A binder for this site on a halobacterial nuclear transport factor 2 family protein faced a mixed chemical problem. It had to cover strands and adjoining loops where nonpolar side chains and prolines lay among charged groups and backbone atoms able to form hydrogen bonds. The starting design was a helical minibinder of 90 residues. All structures were computed, and effects on binding were inferred from those models rather than measured.

Target sequence: MTVEPNKNTRERIENALRAFENSDAAAAASTYAENGVFIDPHYPASEYQGREAIREAFEWALTNIVEQPGFSVRNSIGAGDTYAIEVDTHHVAKDGSKREFPQVFVVEGDETGITRWRTYLPFPPDE

Starting design: SIREEARAVLDAIERTIEAMIEAGLLSEEDETLAQIILFVVRHLKDQLEEGDLDVIRFSLRNLAELPNEKLRGVAEAFAERFDRVLAKRN

The two are predicted to dock like this:
Amino acid sequence: MTVEPNKNTRERIENALRAFENSDAAAAASTYAENGVFIDPHYPASEYQGREAIREAFEWALTNIVEQPGFSVRNSIGAGDTYAIEVDTHHVAKDGSKREFPQVFVVEGDETGITRWRTYLPFPPDE
Amino acid sequence: SIREEARAVLDAIERTIEAMIEAGLLSEEDETLAQIILFVVRHLKDQLEEGDLDVIRFSLRNLAELPNEKLRGVAEAFAERFDRVLAKRN
Repeated sequence: MTVEPNKNTRERIENALRAFENSDAAAAASTYAENGVFIDPHYPASEYQGREAIREAFEWALTNIVEQPGFSVRNSIGAGDTYAIEVDTHHVAKDGSKREFPQVFVVEGDETGITRWRTYLPFPPDE
Repeated sequence: SIREEARAVLDAIERTIEAMIEAGLLSEEDETLAQIILFVVRHLKDQLEEGDLDVIRFSLRNLAELPNEKLRGVAEAFAERFDRVLAKRN
């Protein structure tokens, strides 16, 4: 059996970003497997294990950091169940200022959901 | 400077992975994973001058966790080299 990019994982990535744009932390977290891992140095703990912890991390970001999330996918590549997604991020911050910056996400999935999501932007949050 | 040495490590990762792809030694699946590594490394290089070196170190360590034995070994070796560069800070 040849390994093809997992279309379900690619679709789940899109769903996660769209849910986050809609300020729906629960919907975004539901794209993860029950034991999924979210890794983002912008977040206080940097790594969150399990769907509930991930939901709480997203609630924190939507409450404290970003008023209106925005992502425009620039490029994506994938191998098996692993994808890299380059986005132009267009957030409206809580103070109304616009924050625009590139990010890369490297995301792994299985038949149950996203198993690891890694965010690459080498700056701390609140820039 | 520490940032110049850090950049040299990222350059070395990039060149090593590019050479592996060019040599034709990787399977199709592994070549795509190598392209993912290049994707990330180039992103980190573009932001190195203003980036937080500790965050970049964290990123390199997480990159080394990708599921591929050969590519993981390369990424780990360079993550260790990056650690040594940052250890020079006093």

Binder helix 2 ran from the target's Gly78 and Ala79 across Val104 to Pro122, while helix 3 lay against Pro41, Tyr120 and Pro122. Each variant was made from the working design, the best up to that point, and compared with it.

## Variant 1: H43Y

The binder's His43, in helix 2, touched the target's Pro102, Gln103, Val104 and Tyr120, and hydrogen-bonded to the Tyr120 backbone. With H43Y, the variant was predicted to outperform the starting design, and it became the working design. Tyrosine kept those neighbors, reached Pro122 and bonded to the Pro102 backbone. Its larger ring probably covered more nonpolar surface while still supplying a hydrogen bond.

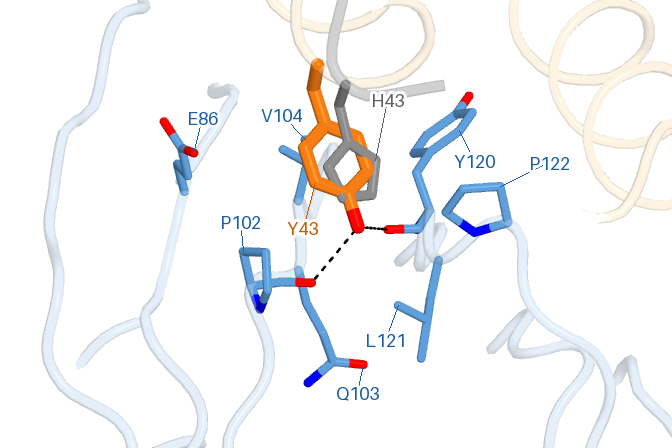
H43Y near the target's Pro102, Val104, Tyr120 and Pro122, with the old side chain gray, the new one orange and target residues blue. Here and below, any dashes link polar atoms that lie close in one sampled model; the text counts only contacts that most of the models share.

## Variant 2: F39L, G51A, N62D

Binder Phe39, in helix 2, spanned the target's Asn75, Ile77, Ala84, Ile85, Glu86 and Val104. Gly51, in a binder loop, grazed Pro122 and Phe123, and Asn62, in helix 3, touched Arg118. Against the target, this variant performed better in the predictions, and all three replacements were carried forward.

Leu39 retained Ile77, Glu86 and Val104, and Ala51 rested on Pro122. Asp62 formed a salt bridge and a backbone hydrogen bond with Arg118, bonded to Tyr120 and touched the target's Ile39. Charge pairing may have helped, but no replacement was isolated.

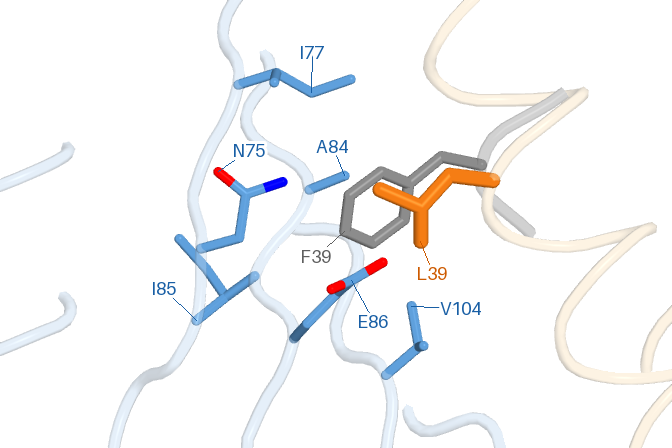
F39L beside the target's Ile77, Ala84, Glu86 and Val104.

## Variant 3: L33Y, I56E, L66R

Binder Leu33 (helix 2), Ile56 (helix 3) and Leu66 (a loop) contacted the target's Thr82, Pro122 and Arg118, respectively. The modelled interface after these replacements was far less stable, and they were discarded. No reliable binding arrangement emerged. A charge against proline, or one arginine beside another, could have been costly, although the cause remained unresolved.

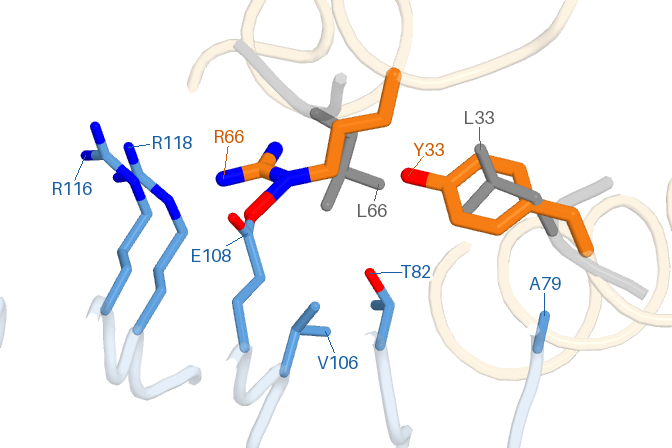
L66R and L33Y with the target's Thr82, Glu108, Arg116 and Arg118.

## Variant 4: T32V

Binder Thr32, in helix 2, lay on the target's Gly78 and Ala79. The T32V variant was predicted to match the working design, which was retained. Valine has nearly the same shape and made the same contacts, suggesting that the threonine hydroxyl contributed little.

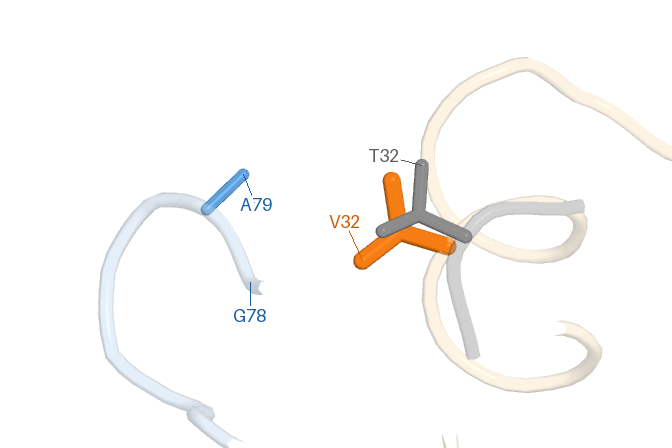
T32V beside the target's Gly78 and Ala79.

## Variant 5: L39N, F58M, S59A

Binder Leu39 touched the target's Ile77, Glu86 and Val104. In helix 3, Phe58 covered the target's Ile39, Pro41 and Ser46, and Ser59 met Tyr120. This variant's computed performance was far worse, and it was dropped. Asn39 hydrogen-bonded to Glu86 but lost Val104, Met58 made no lasting contact, and Ala59 stayed on Tyr120. Reduced nonpolar coverage at two separate patches was a plausible cause.

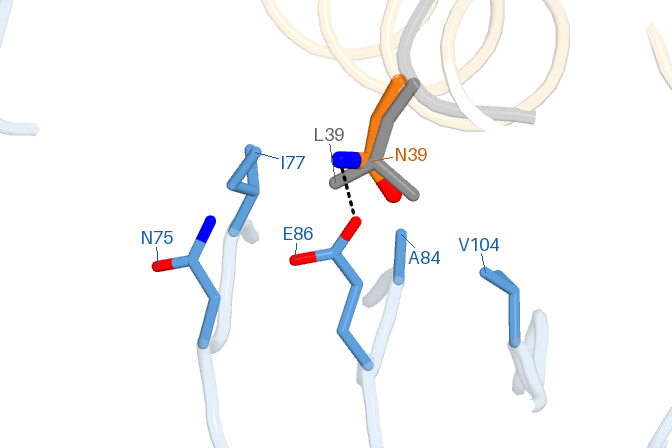
L39N among the target's Ile77, Glu86 and Val104.

## Variant 6: L44V, I56Y, F58L

Binder Leu44, in helix 2, and Ile56 both rested on the target's Pro122, while Phe58 covered the Pro41 patch. These replacements left a predicted interface that was much less stable, and none was kept. Tyr56 bonded to the target's Leu121 backbone, but the smaller Val44 and Leu58 lost steady contact. The new bond apparently could not offset the lost packing.

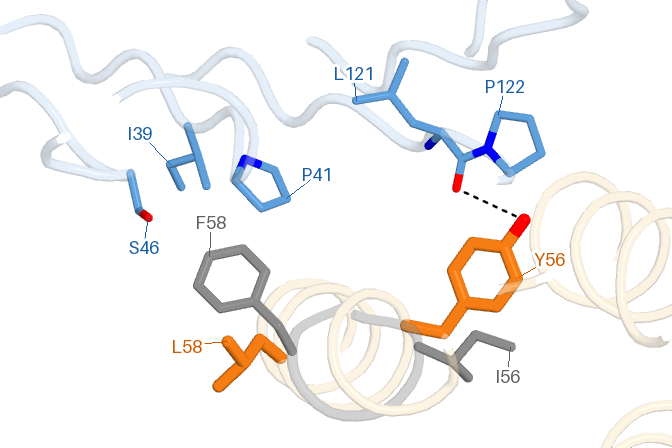
F58L and I56Y with the target's Ile39, Pro41, Leu121 and Pro122.

## Variant 7: L39K

Binder Leu39 lay between the target's nonpolar Ile77 and Val104 and its acidic Glu86. With L39K alone, the variant was predicted to underperform the working design, so leucine stayed. Lysine formed a salt bridge with Glu86 but, like asparagine earlier, lost Val104. Nonpolar packing seemed more valuable here than a polar partner for the glutamate.

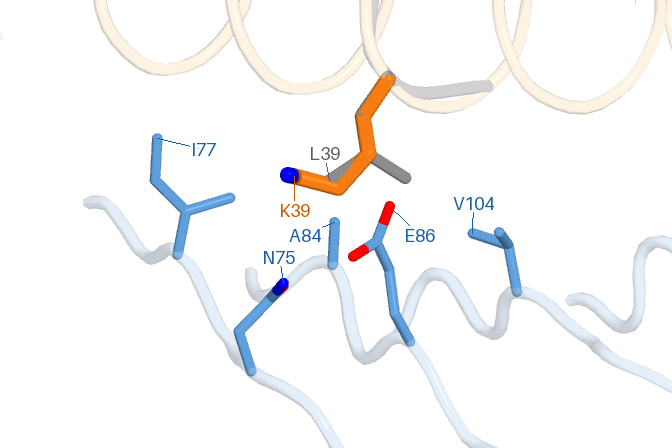
L39K among the target's Ile77, Glu86 and Val104.

## Variant 8: F58R

The ring of binder Phe58 lay over the target's Ile39, Pro41 and Ser46. Against the target, the F58R variant performed worse in the models and was set aside. Arginine found no stable partner, and the binder's Val55 and Asp62 also lost contacts. Since methionine and leucine had likewise failed to hold this patch, its shape probably suited a broad, flat ring.

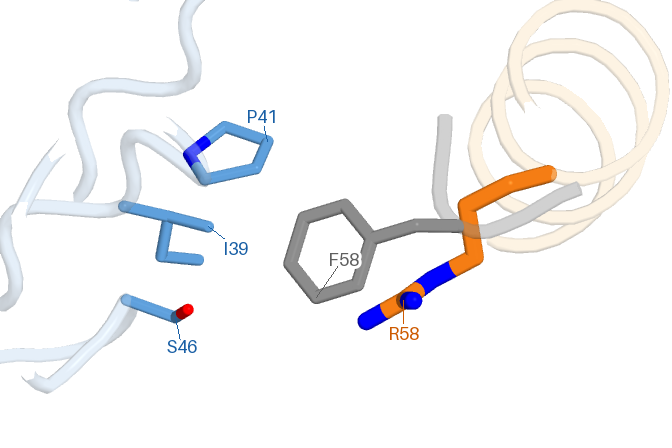
F58R near the target's Ile39, Pro41 and Ser46.

## Variant 9: T32F, Y43T, D62Q

Binder Thr32 touched the target's Gly78 and Ala79, Tyr43 bonded to the backbones of both Pro102 and Tyr120 in the working design, and Asp62 paired with Arg118. The computed interface after these replacements was far less stable, and they were rejected. Phe32 added contacts with Ile77 and Thr82, but Gln62 left Arg118, and Thr43 lost both bonds, touching only Pro102 and Val104. Shortening residue 43 was a likely, though not isolated, contributor.

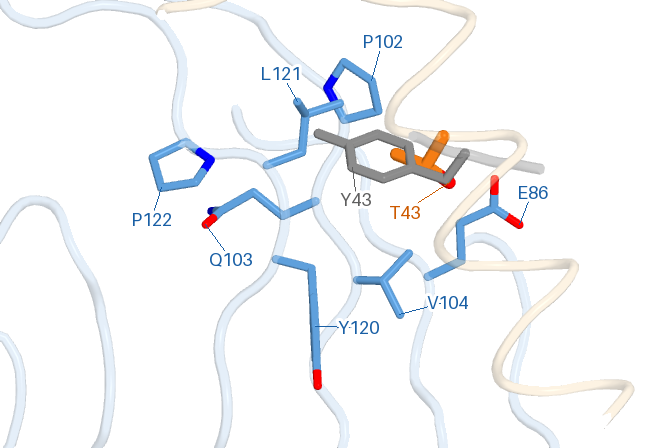
Y43T with the target's Pro102, Val104, Tyr120 and Pro122.

## Variant 10: D52N, V55I, S59H

Asp52, in a binder loop, shared a backbone hydrogen bond with the target's Pro122 and touched Phe123. In helix 3, Val55 contacted Pro41 and Pro122, and Ser59 met Tyr120. The set was predicted to outperform the working design and was adopted.

Asn52 kept the backbone bond and added a hydrogen bond to the target's Asp126, while Ile55 packed against Pro122 and Phe123. His59 reached Pro41, Tyr120, Leu121 and Pro122, and bonded to the Leu121 backbone. Fuller coverage of this loop probably helped, although the credit could not be divided.

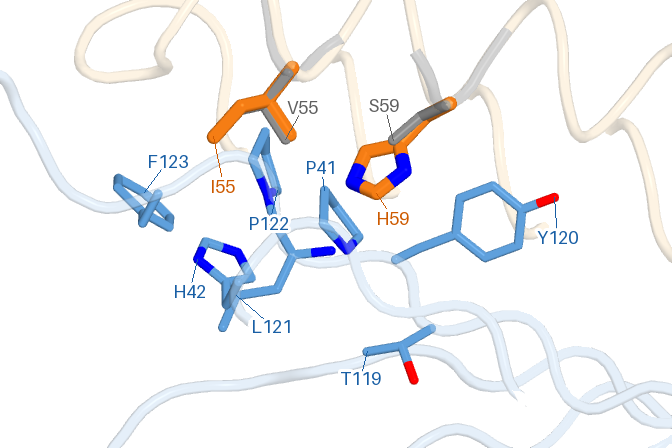
V55I and S59H with the target's Pro41, Tyr120, Leu121, Pro122 and Phe123.

## Variant 11: H59Y

Binder His59 sat between the target's Pro41 and the stretch from Tyr120 to Pro122. The H59Y variant's predicted performance was worse, so histidine remained. Tyrosine kept these contacts and added a bond to the Thr119 backbone, while binder Leu39 lost Ala84 and Asp62 lost the target's Ile39. The larger ring may have shifted the binder, though the contacts did not clearly explain the decline.

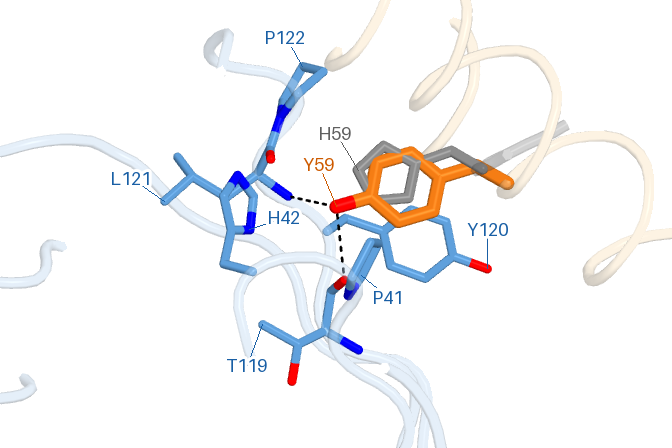
H59Y beside the target's Pro41, Thr119, Tyr120 and Leu121.

## Variant 12: L25G, E50G, R81Q

Binder Glu50, in helix 2, touched the target's Phe123, whereas Leu25 (a loop) and Arg81 (helix 4) had no regular target contact. The modelled interface was about as stable as before, and the replacements were not kept. Gly50 only brushed Phe123, and the other two stayed clear of the target, suggesting that these side chains added little.

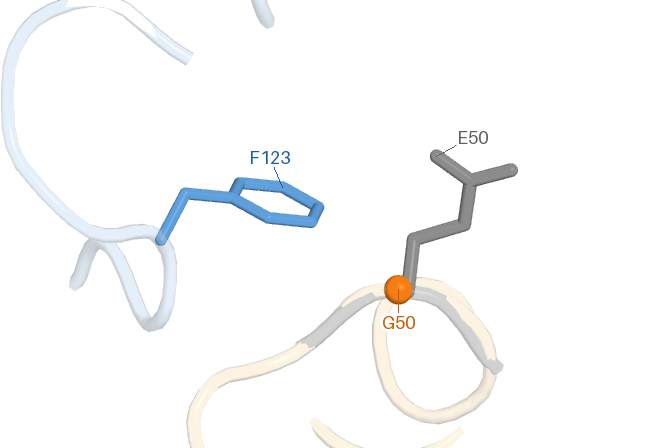
E50G beside the target's Phe123.

## Variant 13: I13F, T32V, E50G

Binder Ile13, in helix 1, lay off the interface, while Thr32 met the target's Gly78 and Ala79 and Glu50 met Phe123. This combination was predicted to match the working design and did not displace it. Phe13 made no steady contact, Val32 kept both neighbors, and Gly50 skimmed Phe123 and Pro125. Positions 32 and 50 again appeared tolerant.

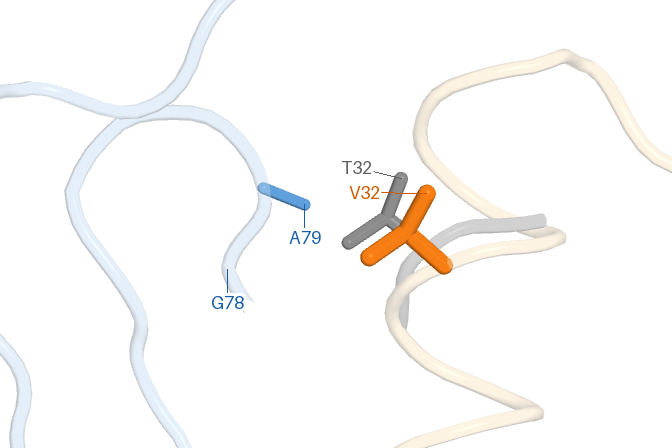
T32V next to the target's Gly78 and Ala79.

## Variant 14: L44V, Q47W, H59L

Binder Leu44 touched the target's Pro122, Gln47 (helix 2) touched Pro122 and Phe123, and His59 both contacted Pro122 and bonded to Leu121. Against the target, this variant performed far worse in the predictions and was discarded. Val44 again lost contact, Trp47 lay on Pro102 and Phe123, and Leu59 kept only Pro41 and Tyr120. All three had left Pro122, which, with the missing hydrogen bond, plausibly explained the decline.

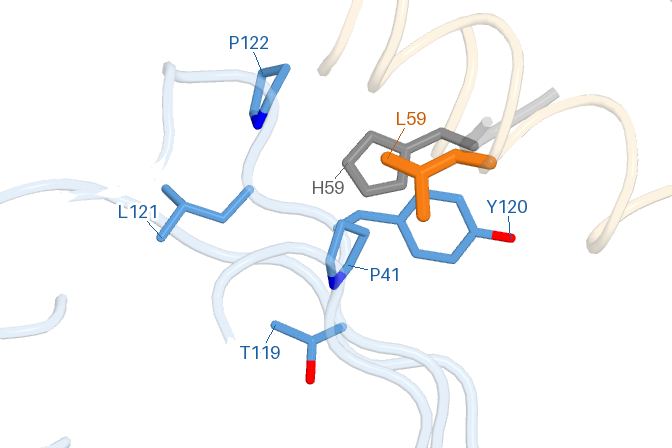
H59L near the target's Pro41, Tyr120, Leu121 and Pro122.

## Variant 15: V40Q, Q47L, I55V

Binder Val40, in helix 2, rested on the target's Tyr120, and Gln47 and Ile55 both contacted Pro122 and Phe123. The predicted interface after these replacements was far less stable, and they were dropped. The models gave no dependable placement for the binder. Valine had served at position 55 earlier, so suspicion fell more on the polar Gln40 against an aromatic ring, or on Leu47.

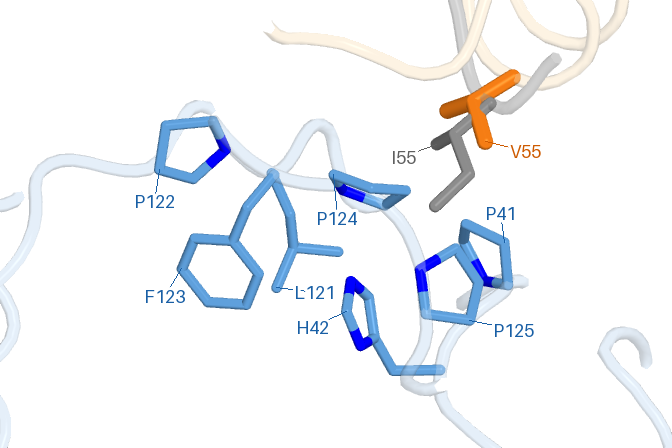
I55V with the target's Pro41, Pro122 and Phe123.

## Variant 16: Q47R, N52D, D62Q

Binder Gln47 touched the target's Pro122 and Phe123, Asn52 bonded to Pro122 and Asp126, and Asp62 formed the salt bridge with Arg118. The variant was computed to be about level with the working design, which was retained. Arg47 contacted Pro102 and Phe123, and Asp52 kept the Pro122 backbone bond. Gln62 hydrogen-bonded to Arg118, and the binder's Glu65 took over the salt bridge. This may explain why glutamine was tolerated here, unlike in variant 9, where it left Arg118 and Tyr43 was also replaced.

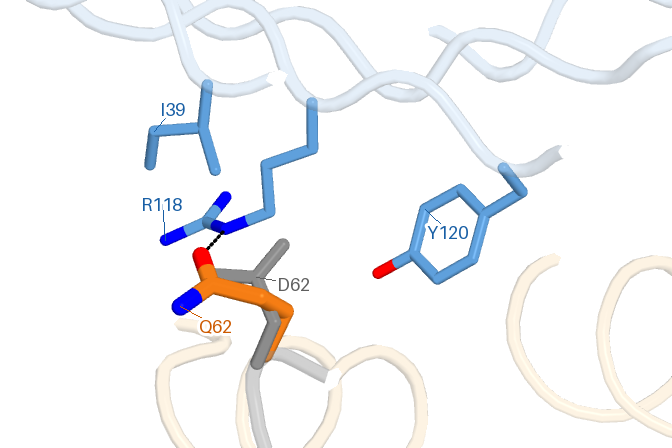
D62Q beside the target's Ile39, Arg118 and Tyr120.

## Variant 17: F78Y

Binder Phe78, in helix 4, had no consistent contact with the target. The F78Y variant's modelled performance was far worse, and phenylalanine stayed. Tyr78 also remained off the interface, yet binder Tyr43 lost its bond to the target's Tyr120, and both Tyr43 and Leu44 lost Pro122. The added hydroxyl may have disturbed the binder's internal packing, an effect that target contacts alone could not establish.

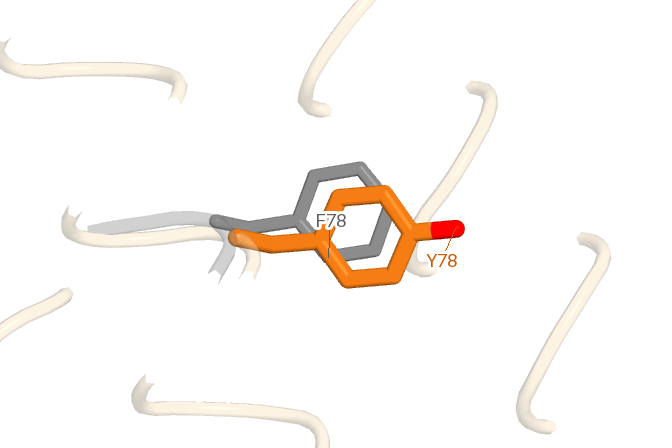
F78Y, with no target residue close enough to be drawn.

## Variant 18: R81Q

Binder Arg81, also in helix 4, made no lasting target contact. The interface after R81Q was predicted to be about as stable as before, and the working design was unchanged. Glutamine likewise stayed away from the target, suggesting, as in variant 12, that this charge was dispensable.

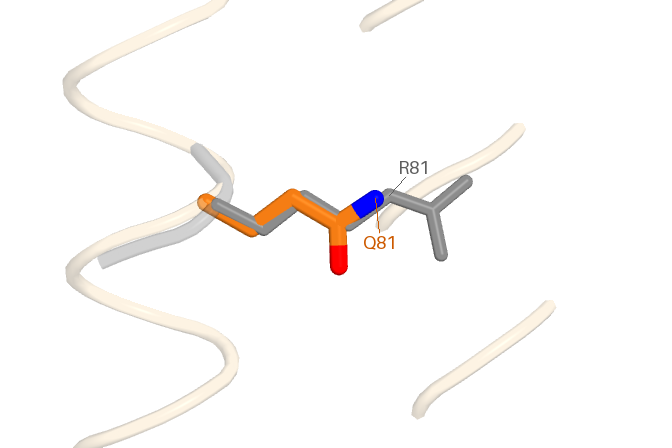
R81Q, with no target residue near enough to be shown.

## The final design

The best design overall was variant 10, which carried F39L, H43Y, G51A, D52N, V55I, S59H and N62D. It was predicted to bind far better than the starting design, with a confidently modelled interface.

Final sequence: SIREEARAVLDAIERTIEAMIEAGLLSEEDETLAQIILLVVRYLKDQLEEANLDIIRFHLRDLAELPNEKLRGVAEAFAERFDRVLAKRN

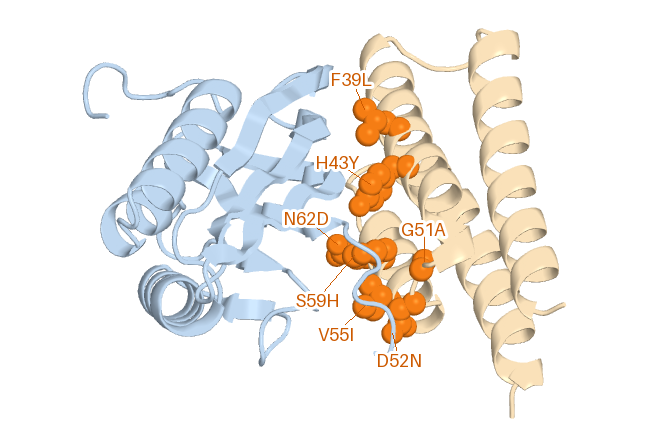
The final complex, with the target pale blue, the binder pale orange and side chains that differ from the start shown as orange spheres.

## What the predictions favored

On helix 2, the predictions favored nonpolar side chains against the target's strands: Ile36 on Ile77, Ala84 and Val106, Leu39 reaching Val104, and Val40 on Tyr120. Tyrosine suited binder position 43, combining ring packing with backbone hydrogen bonds. The target's Pro122 was best enclosed by the binder's Leu44, Ala51, Ile55 and Ile56, with a backbone bond from residue 52. On helix 3, the models preferred phenylalanine at 58 over the target's Ile39 and Pro41, histidine at 59 bonding to Leu121, and an acidic partner for Arg118 at or near 62. Several of these preferences rested on grouped replacements or, for Ile36, on contacts alone.

Binder positions 32, 50 and 81 tolerated some change. The predictions argued against polar or charged residues at 39, nonaromatic residues at 58, shorter side chains at 43 and 44, tyrosine at 59 and a hydroxyl on the binder's Phe78. Above all, they disfavored giving up nonpolar packing for a new hydrogen bond or salt bridge.